# Side-chain substitutions in a minibinder against a hemerythrin-like protein

Target, a hemerythrin-like domain-containing protein from unclassified Acidobacteriota: MELESRSNSMKQDSTKSLLEEDHASLGGLIEELCAALDGSDVARSFALLDLVWARLAVHIRAEHLCLFPAILDAAKQLSSRRADAPQFDEAQSAISRLRRDHDFFMRELAGAVNTMREIKSSSDTRLVEERLLDVRQTISTIKACLEKHNKLEEEQIYRWPTVLLNLEQQAHLAECVRREIENMPPRFASPS

Starting minibinder, 63 residues: MVEKLRKLNEELKEKGASFNQIAEALRSLLEEYIKENENGDYEEIEEARDAVFELVFDLYAKQ

Predicted starting complex, target first:
């Protein structure tokens, strides 16, 4: 029967599960980054910061290119529909807030990367110590804000595809998201 | 606005501006646009935000 095949193949492909797994992976990388910064391990801190920035940017891009358009298009068309689905204005307002958060994260991370480049090129140990503390504070702020941001997504926005889209649309969205979260800059690409 | 952002990116790249210089210039232009259009069309504002994100991402990916 077709139900067995569907059940076995779909568990790993939902948009919600893909993006939540990516949230958990990012959280782990941020914890490693904090530990490296606390240990004043400049080289490891830079490598982890670069990876965190790339992973978060790719995650955000998947949302901007795949998730958010799918939600907004469906909410706009669903003018007379499911009681548990968001209205278009509600979806637009929530997504606008998420985009503002994304702007904040990406700007702060880019600044931290620039500071780490200055650290790497400096022999002034006092300056290095001050700049590492600046980066550490920036990462702490991002970590706290990102935890709240991710919770909102997981509890609300990531559920919307299941109430706005049919199963074929949900599968198409999940494939878009999967493709984009794997689309890392070449310097992070795994050999295939 | 999207076209203005793209044109600025190309101009600064041709002038040899650094990644951070270009990213900050694009963000500043976006911030000015948003401030001038506080009661404007949210879809146009979000389109501009997406354009800046994509431009900065492309710059970063080439580092």
């Amino acid at each position: 029967m077709e139900l067995e095949s569907r059940s076995n193949s779909m568990k790993q492909d939902s948009t919600k599960s893909l993006l939540e797994e990516d949230h958990a992976s990012l959280g782990g990388l941020i914890e490693e980054l904090c530990a490296a910064l606390d240990g004043s391990d400049v080289a490891r801190s830079f490598a982890l910061l670069d990876l965190v920035w790339a992973r978060l940017a790719v995650h955000i891009r998947a949302e901007h290119l795949c998730l958010f358009p799918a939600i907004l298009d469906a909410a706009k068309q669903l003018s007379s529909r499911r009681a548990d689905a968001p209205q278009f204005d509600e979806a637009q307002s929530a997504i606008s807030r998420l985009r503002r958060d994304h702007d904040f994260f990406m700007r702060e991370l880019a600044g931290a990367v620039n500071t780490m480049r200055e650290i790497k090129s400096s022999s002034d140990t006092r300056l290095v110590e001050e700049r590492l503390l600046d980066v550490r504070q920036t990462i702490s702020t991002i970590k706290a804000c990102l935890e709240k941001h991710n919770k909102l997504e997981e509890e609300q926005i990531y559920r919307w595809p299941t109430v706005l889209l049919n199963l074929e649309q949900q599968a198409h969205l999940a494939e878009c998201v999967r493709r984009e979260i794997e689309n890392m800059p070449p310097r992070f690409a795994s050999p295939s | 606005m999207v076209e203005k952002l793209r044109k600025l990116n190309e101009e600064l790249k041709e002038k040899g501006a650094s990644f951070n210089q270009i990213a900050e210039a694009l963000r500043s232009l976006l911030e000015e646009y948003i401030k001038e259009n506080e009661n404007g069309d949210y879809e146009e504002i979000e389109e501009a935000r997406d354009a800046v994100f994509e431009l900065v991402f492309d710059l970063y990916a080439k580092q």

The site was a largely helical surface of the target. Its Trp53, Ala57, Ile60 and Met106 offered nonpolar contacts, flanked by charged residues including Arg61, Arg99, Asp103 and Arg107. The binder met this surface with its second and third helices. All structures and outcomes were computed, and none was confirmed by experiment. Each step made one substitution in the running best and was judged against it.

## The charged flank

Changing binder arginine 27 to glutamine left predicted binding unchanged. Both side chains lay against target Arg107, so removing the positive charge alone appeared to gain little. The starting design remained the running best.

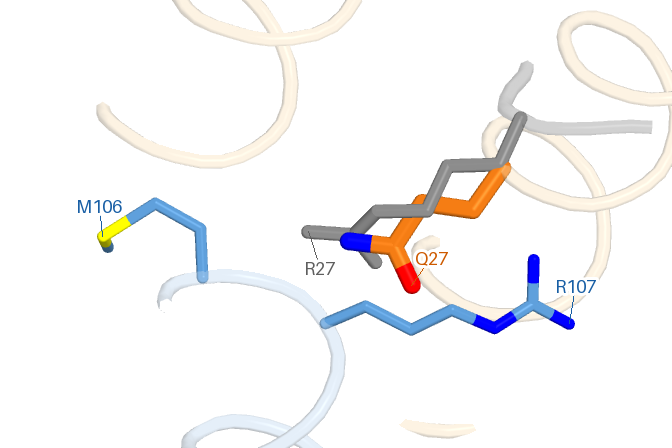
Binder arginine 27 to glutamine, near target Met106 and Arg107, with the old side chain gray, the new one orange and target residues blue. These views use one predicted model apiece and draw its polar contacts as dashes; only those that persist from model to model count as bonds in the text.

Substituting binder glutamate 43 to methionine ranked worse. The glutamate had only grazed target Lys76, and methionine found no consistent partner. Such marginal contact did not readily explain the decline.

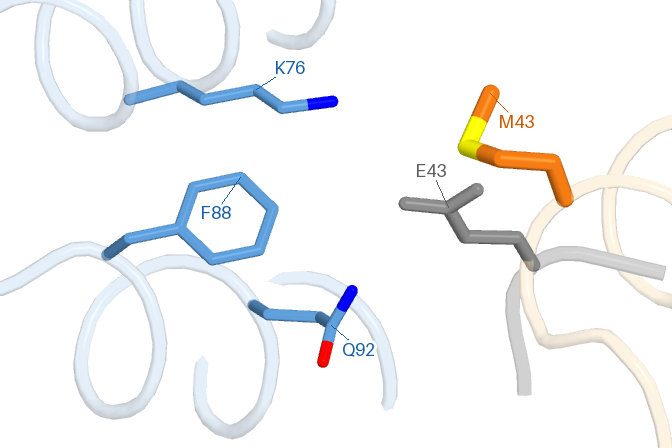
Binder glutamate 43 to methionine, with target Lys76, Phe88 and Gln92.

The change of binder aspartate 50 to glutamate was disfavored by the calculation. Aspartate had formed a salt bridge with target Arg99. Glutamate preserved the charge on a longer side chain, but the complex could not be modelled reliably, leaving the cause uncertain.

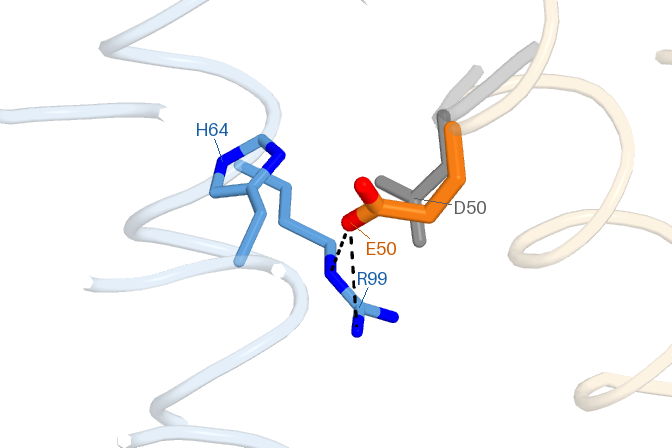
Binder aspartate 50 to glutamate, with target His64 and Arg99.

Predicted binding was reduced by changing binder arginine 49 to histidine. Arginine had rested against target Arg99 and Asp103, forming a salt bridge with the latter. Histidine kept only the Arg99 contact, probably because it is shorter and mostly uncharged.

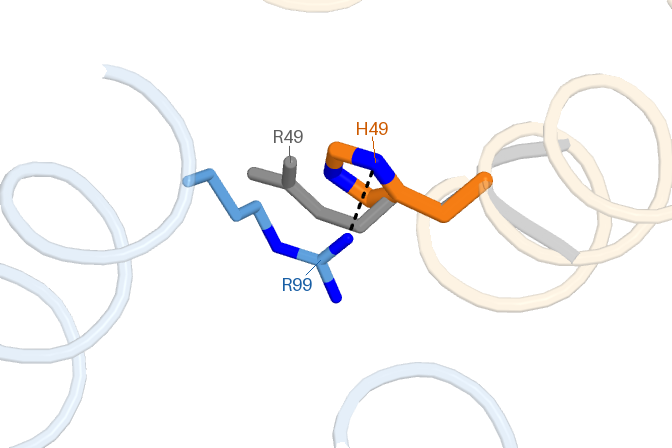
Binder arginine 49 to histidine beside target Arg99, with the old binder superposed on the new pose.

## The nonpolar center and its borders

Changing binder phenylalanine 53 to histidine ranked far worse. The phenyl ring had sat among target Ala57, Ile60, Arg61 and Met106. No dependable placement emerged for the variant, although a smaller, more polar ring would plausibly fill that space poorly.

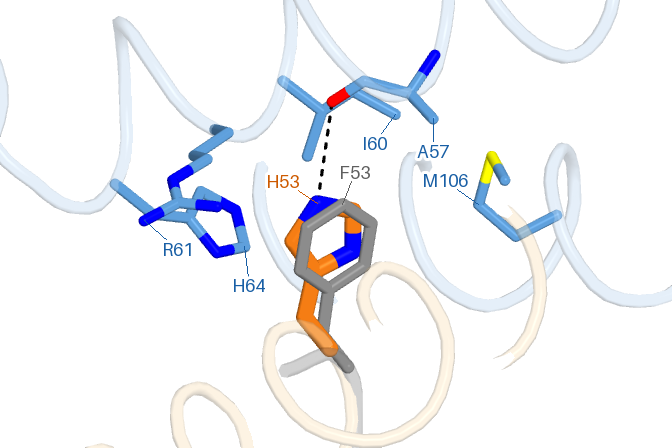
Binder phenylalanine 53 to histidine, with target Ala57, Ile60, Arg61, His64 and Met106.

With binder phenylalanine 57 changed to leucine, the design was expected to be a weaker binder. Phenylalanine had covered target Ala57, Val58 and Arg61, whereas leucine touched Trp53 instead. Hydrophobicity alone apparently could not replace the broad ring.

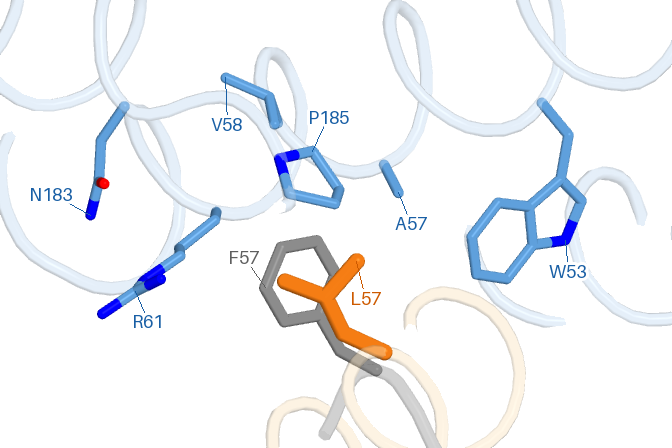
Binder phenylalanine 57 to leucine, with target Trp53, Ala57, Val58, Arg61, Asn183 and Pro185.

Changing binder arginine 27 to leucine improved predicted binding. Leucine retained the contact with target Arg107 and also reached Asp103. Elsewhere, binder Phe53, Phe57 and Tyr60 gained packing, although hydrogen bonds to target Asn114 and Arg187 were lost. Since glutamine had made no difference, the benefit probably came from nonpolar contact with the carbon portions of the charged side chains. Leu27 entered the running best.

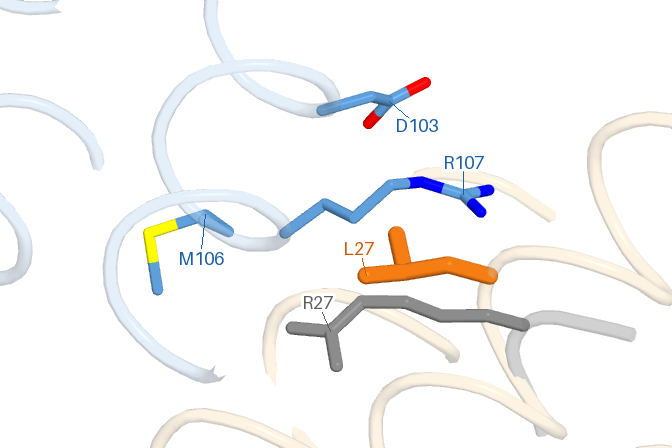
Binder arginine 27 to leucine, with target Asp103, Met106 and Arg107.

The substitution of binder tyrosine 60 to tryptophan ranked about the same. Either residue hydrogen-bonded to target Asp50 and, through the backbone, to Arg187, while lying against Trp53 and Phe188. The larger ring gained contact with target Ala54 and Pro185 but left Val113, apparently an even exchange. Tyrosine was retained.

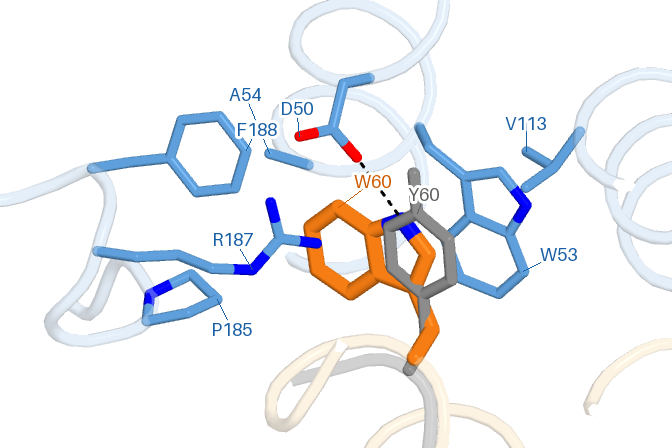
Binder tyrosine 60 to tryptophan, with target Asp50, Trp53, Ala54, Val113, Pro185, Arg187 and Phe188.

Changing binder leucine 27 to glutamate was strongly disfavored by the calculation. Glutamate formed a salt bridge with target Arg107, but the bridges from binder Glu24 and Glu31 to that arginine disappeared, as did leucine's contact with target Asp103. The added acid may have competed for a partner that was already engaged.

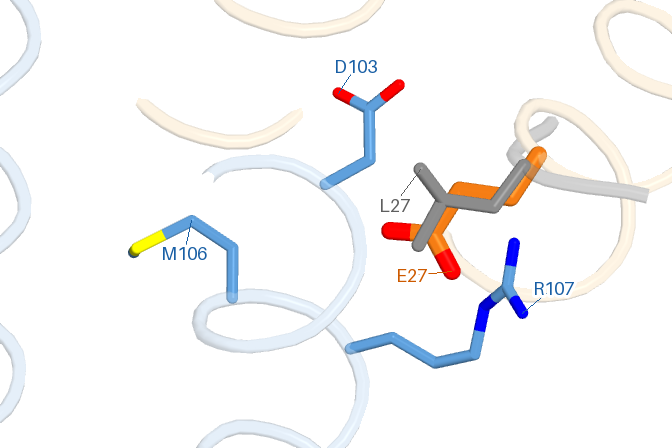
Binder leucine 27 to glutamate, with target Asp103, Met106 and Arg107.

Predicted binding fell when binder glutamate 46 was changed to isoleucine. Isoleucine still touched target Arg99 but could not reproduce the salt bridge, suggesting that charge mattered here.

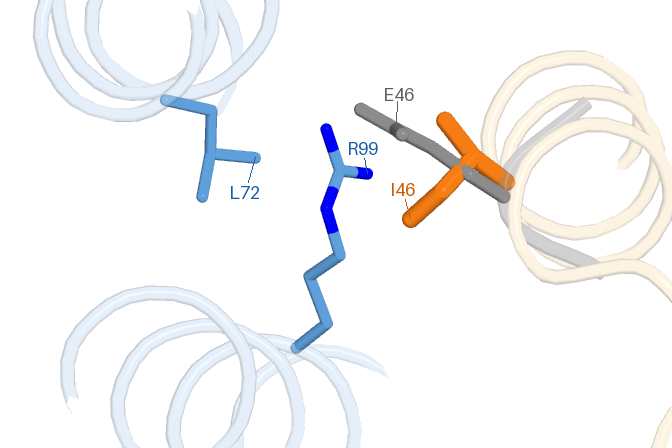
Binder glutamate 46 to isoleucine, with target Leu72 and Arg99.

## The patch around target Trp53

Enlarging binder phenylalanine 19 to tryptophan ranked worse. Phenylalanine had contacted target Trp53 and Ala110, and tryptophan kept only the former. Contacts also rearranged elsewhere, with binder Glu24 losing its bridge to target Arg107, as though the bulkier ring altered how the helix was seated.

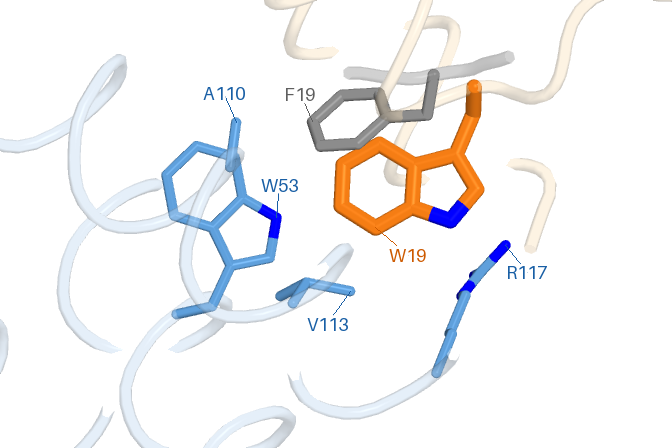
Binder phenylalanine 19 to tryptophan, with target Trp53, Ala110, Val113 and Arg117.

Changing binder phenylalanine 19 to proline greatly reduced predicted binding. Proline made no lasting contact with the target, and the same Glu24 bridge was lost. Together, the variants suggested a need for a ring that spanned target Trp53 and Ala110 without excess bulk.

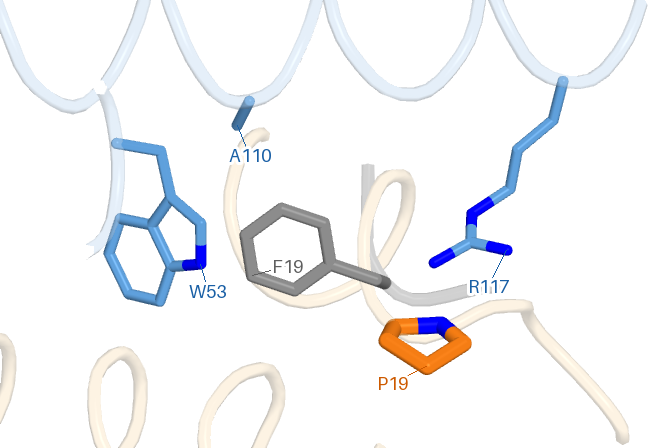
Binder phenylalanine 19 to proline, with target Trp53, Ala110 and Arg117.

## Around target Arg61 and His64

The calculation was indifferent to changing binder glutamate 54 to leucine. A salt bridge with target Arg61 gave way to glancing contact with Arg61 and Leu65. New packing by binder Val56 and Phe57 may have compensated, or the bridge may have contributed little. Glutamate was kept.

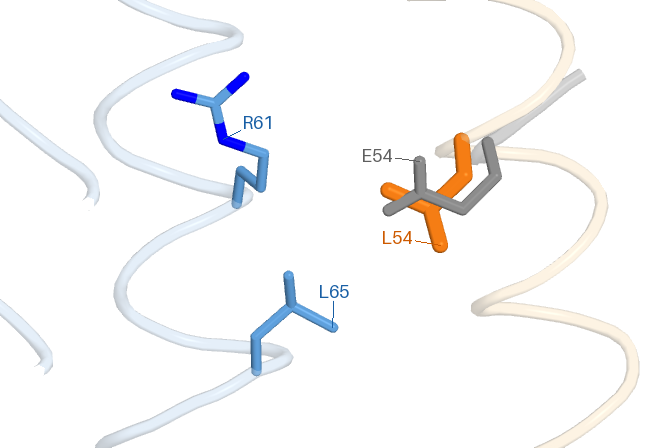
Binder glutamate 54 to leucine, with target Arg61 and Leu65.

Changing binder aspartate 50 to leucine gave a design expected to bind more weakly. Leucine settled against target His64 and Leu65 in place of the salt bridge to Arg99. In this background, the new packing did not appear to be an adequate replacement.

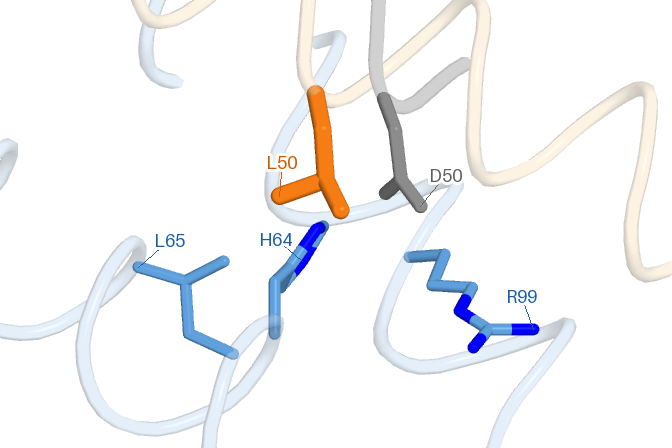
Binder aspartate 50 to leucine, with target His64, Leu65 and Arg99.

The substitution of binder phenylalanine 53 to methionine ranked worse. Methionine preserved contacts with target Ile60, Arg61, His64 and Met106 but lost Ala57. A flexible chain probably filled this space less well than a rigid six-membered ring.

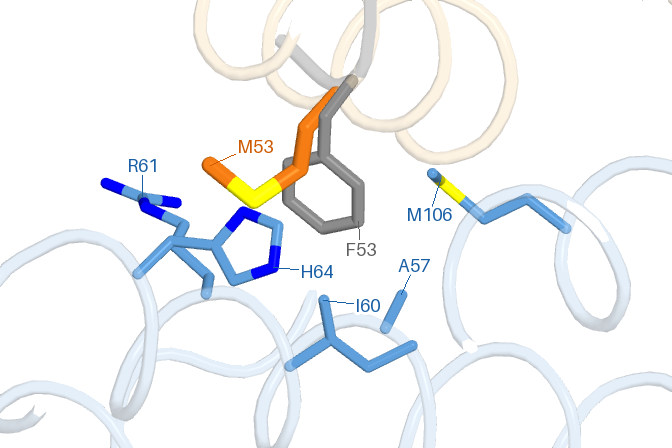
Binder phenylalanine 53 to methionine, with target Ala57, Ile60, Arg61, His64 and Met106.

Changing binder phenylalanine 53 to tyrosine was favored by the calculation. The ring stayed against target Ile60 and His64, leaving Ala57, Arg61 and Met106. The residue now hydrogen-bonded to the target backbone at His102 and Asp103 and to the Asp103 side chain. Tyrosine plausibly succeeded by keeping the full ring and adding a hydroxyl within reach of polar partners, although the binder also shifted as a whole, so the gain may not have been purely local. Tyr53 joined Leu27 in the running best.

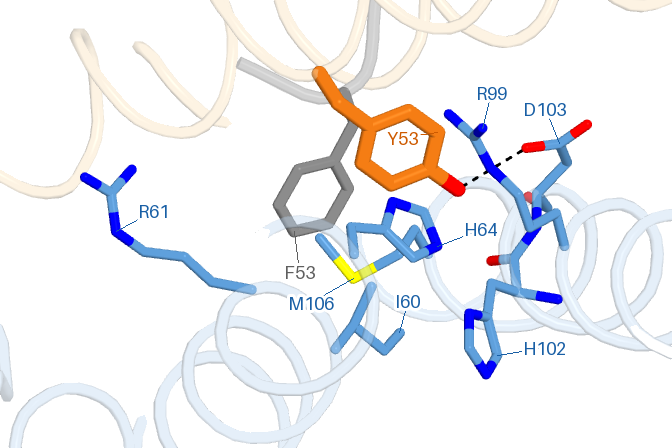
Binder phenylalanine 53 to tyrosine, with target Ile60, Arg61, His64, Arg99, His102, Asp103 and Met106.

## The polar rim of the site

Changing binder asparagine 20 to tyrosine ranked far better. Asparagine had touched target Val113 and hydrogen-bonded to Arg117. Tyrosine lay against target Asp50, Trp53, Ala110 and Val113, hydrogen-bonded to Asp50 and Arg187, and made a backbone hydrogen bond with Asn114. Its length probably let it cover a nonpolar patch while placing its hydroxyl among charged groups beyond. Tyr20 was carried forward.

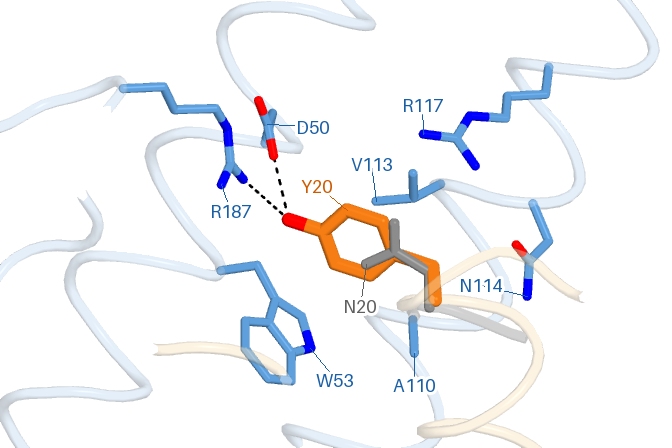
Binder asparagine 20 to tyrosine, with target Asp50, Trp53, Ala110, Val113, Asn114, Arg117 and Arg187.

Changing binder aspartate 50 to histidine left predicted binding essentially unchanged. The salt bridge with target Arg99 vanished, and histidine had no stable partner. The bridge thus seemed dispensable in this background, and its loss alone might not explain the earlier leucine result. Aspartate was retained.

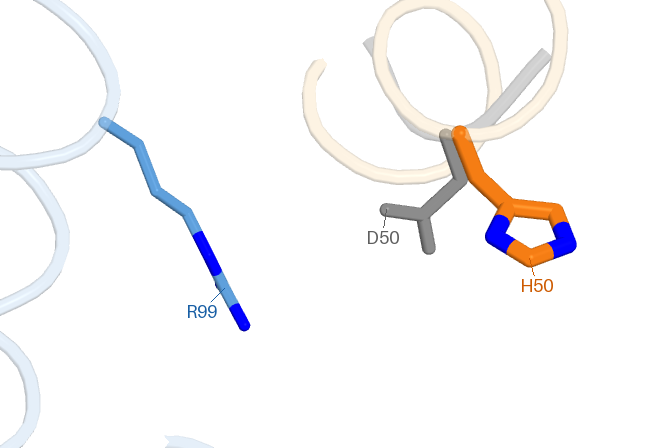
Binder aspartate 50 to histidine, with target Arg99.

## What the predictions favored at this site

The best design combined Tyr20, Leu27 and Tyr53. It ranked far better than the starting design, and its interface was predicted with confidence.

Final sequence: MVEKLRKLNEELKEKGASFYQIAEALLSLLEEYIKENENGDYEEIEEARDAVYELVFDLYAKQ

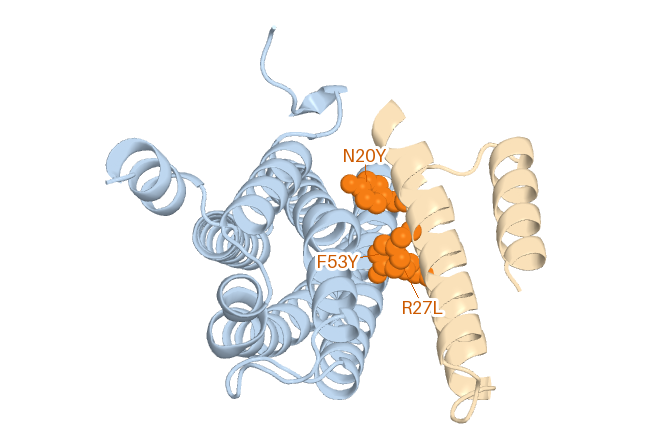
The final complex, with the target pale blue, the binder pale orange and the side chains that differ from the start as orange spheres.

The predictions favored aromatic side chains that combined packing with reachable hydrogen bonds. Binder Tyr20 did so between target Trp53, Val113, Asp50 and Arg187, and binder Tyr53 between target Ile60, His64 and Asp103. Phenylalanine was preferred to the alternatives tried at binder positions 19 and 57, while position 60 accepted tyrosine or tryptophan.

On the charged flank, the calculation favored nonpolar leucine at binder position 27, against target Met106 and Arg107. It also favored keeping binder Glu46 opposite target Arg99 and binder Arg49 opposite target Asp103. Salt bridges from binder positions 50 and 54 appeared less essential. The changes to avoid, according to the predictions, were above all an acid at binder position 27, proline at 19 and histidine at 53, followed by tryptophan at 19, methionine at 43 or 53, leucine at 57, glutamate or leucine at 50, and loss of the charges at 46 and 49.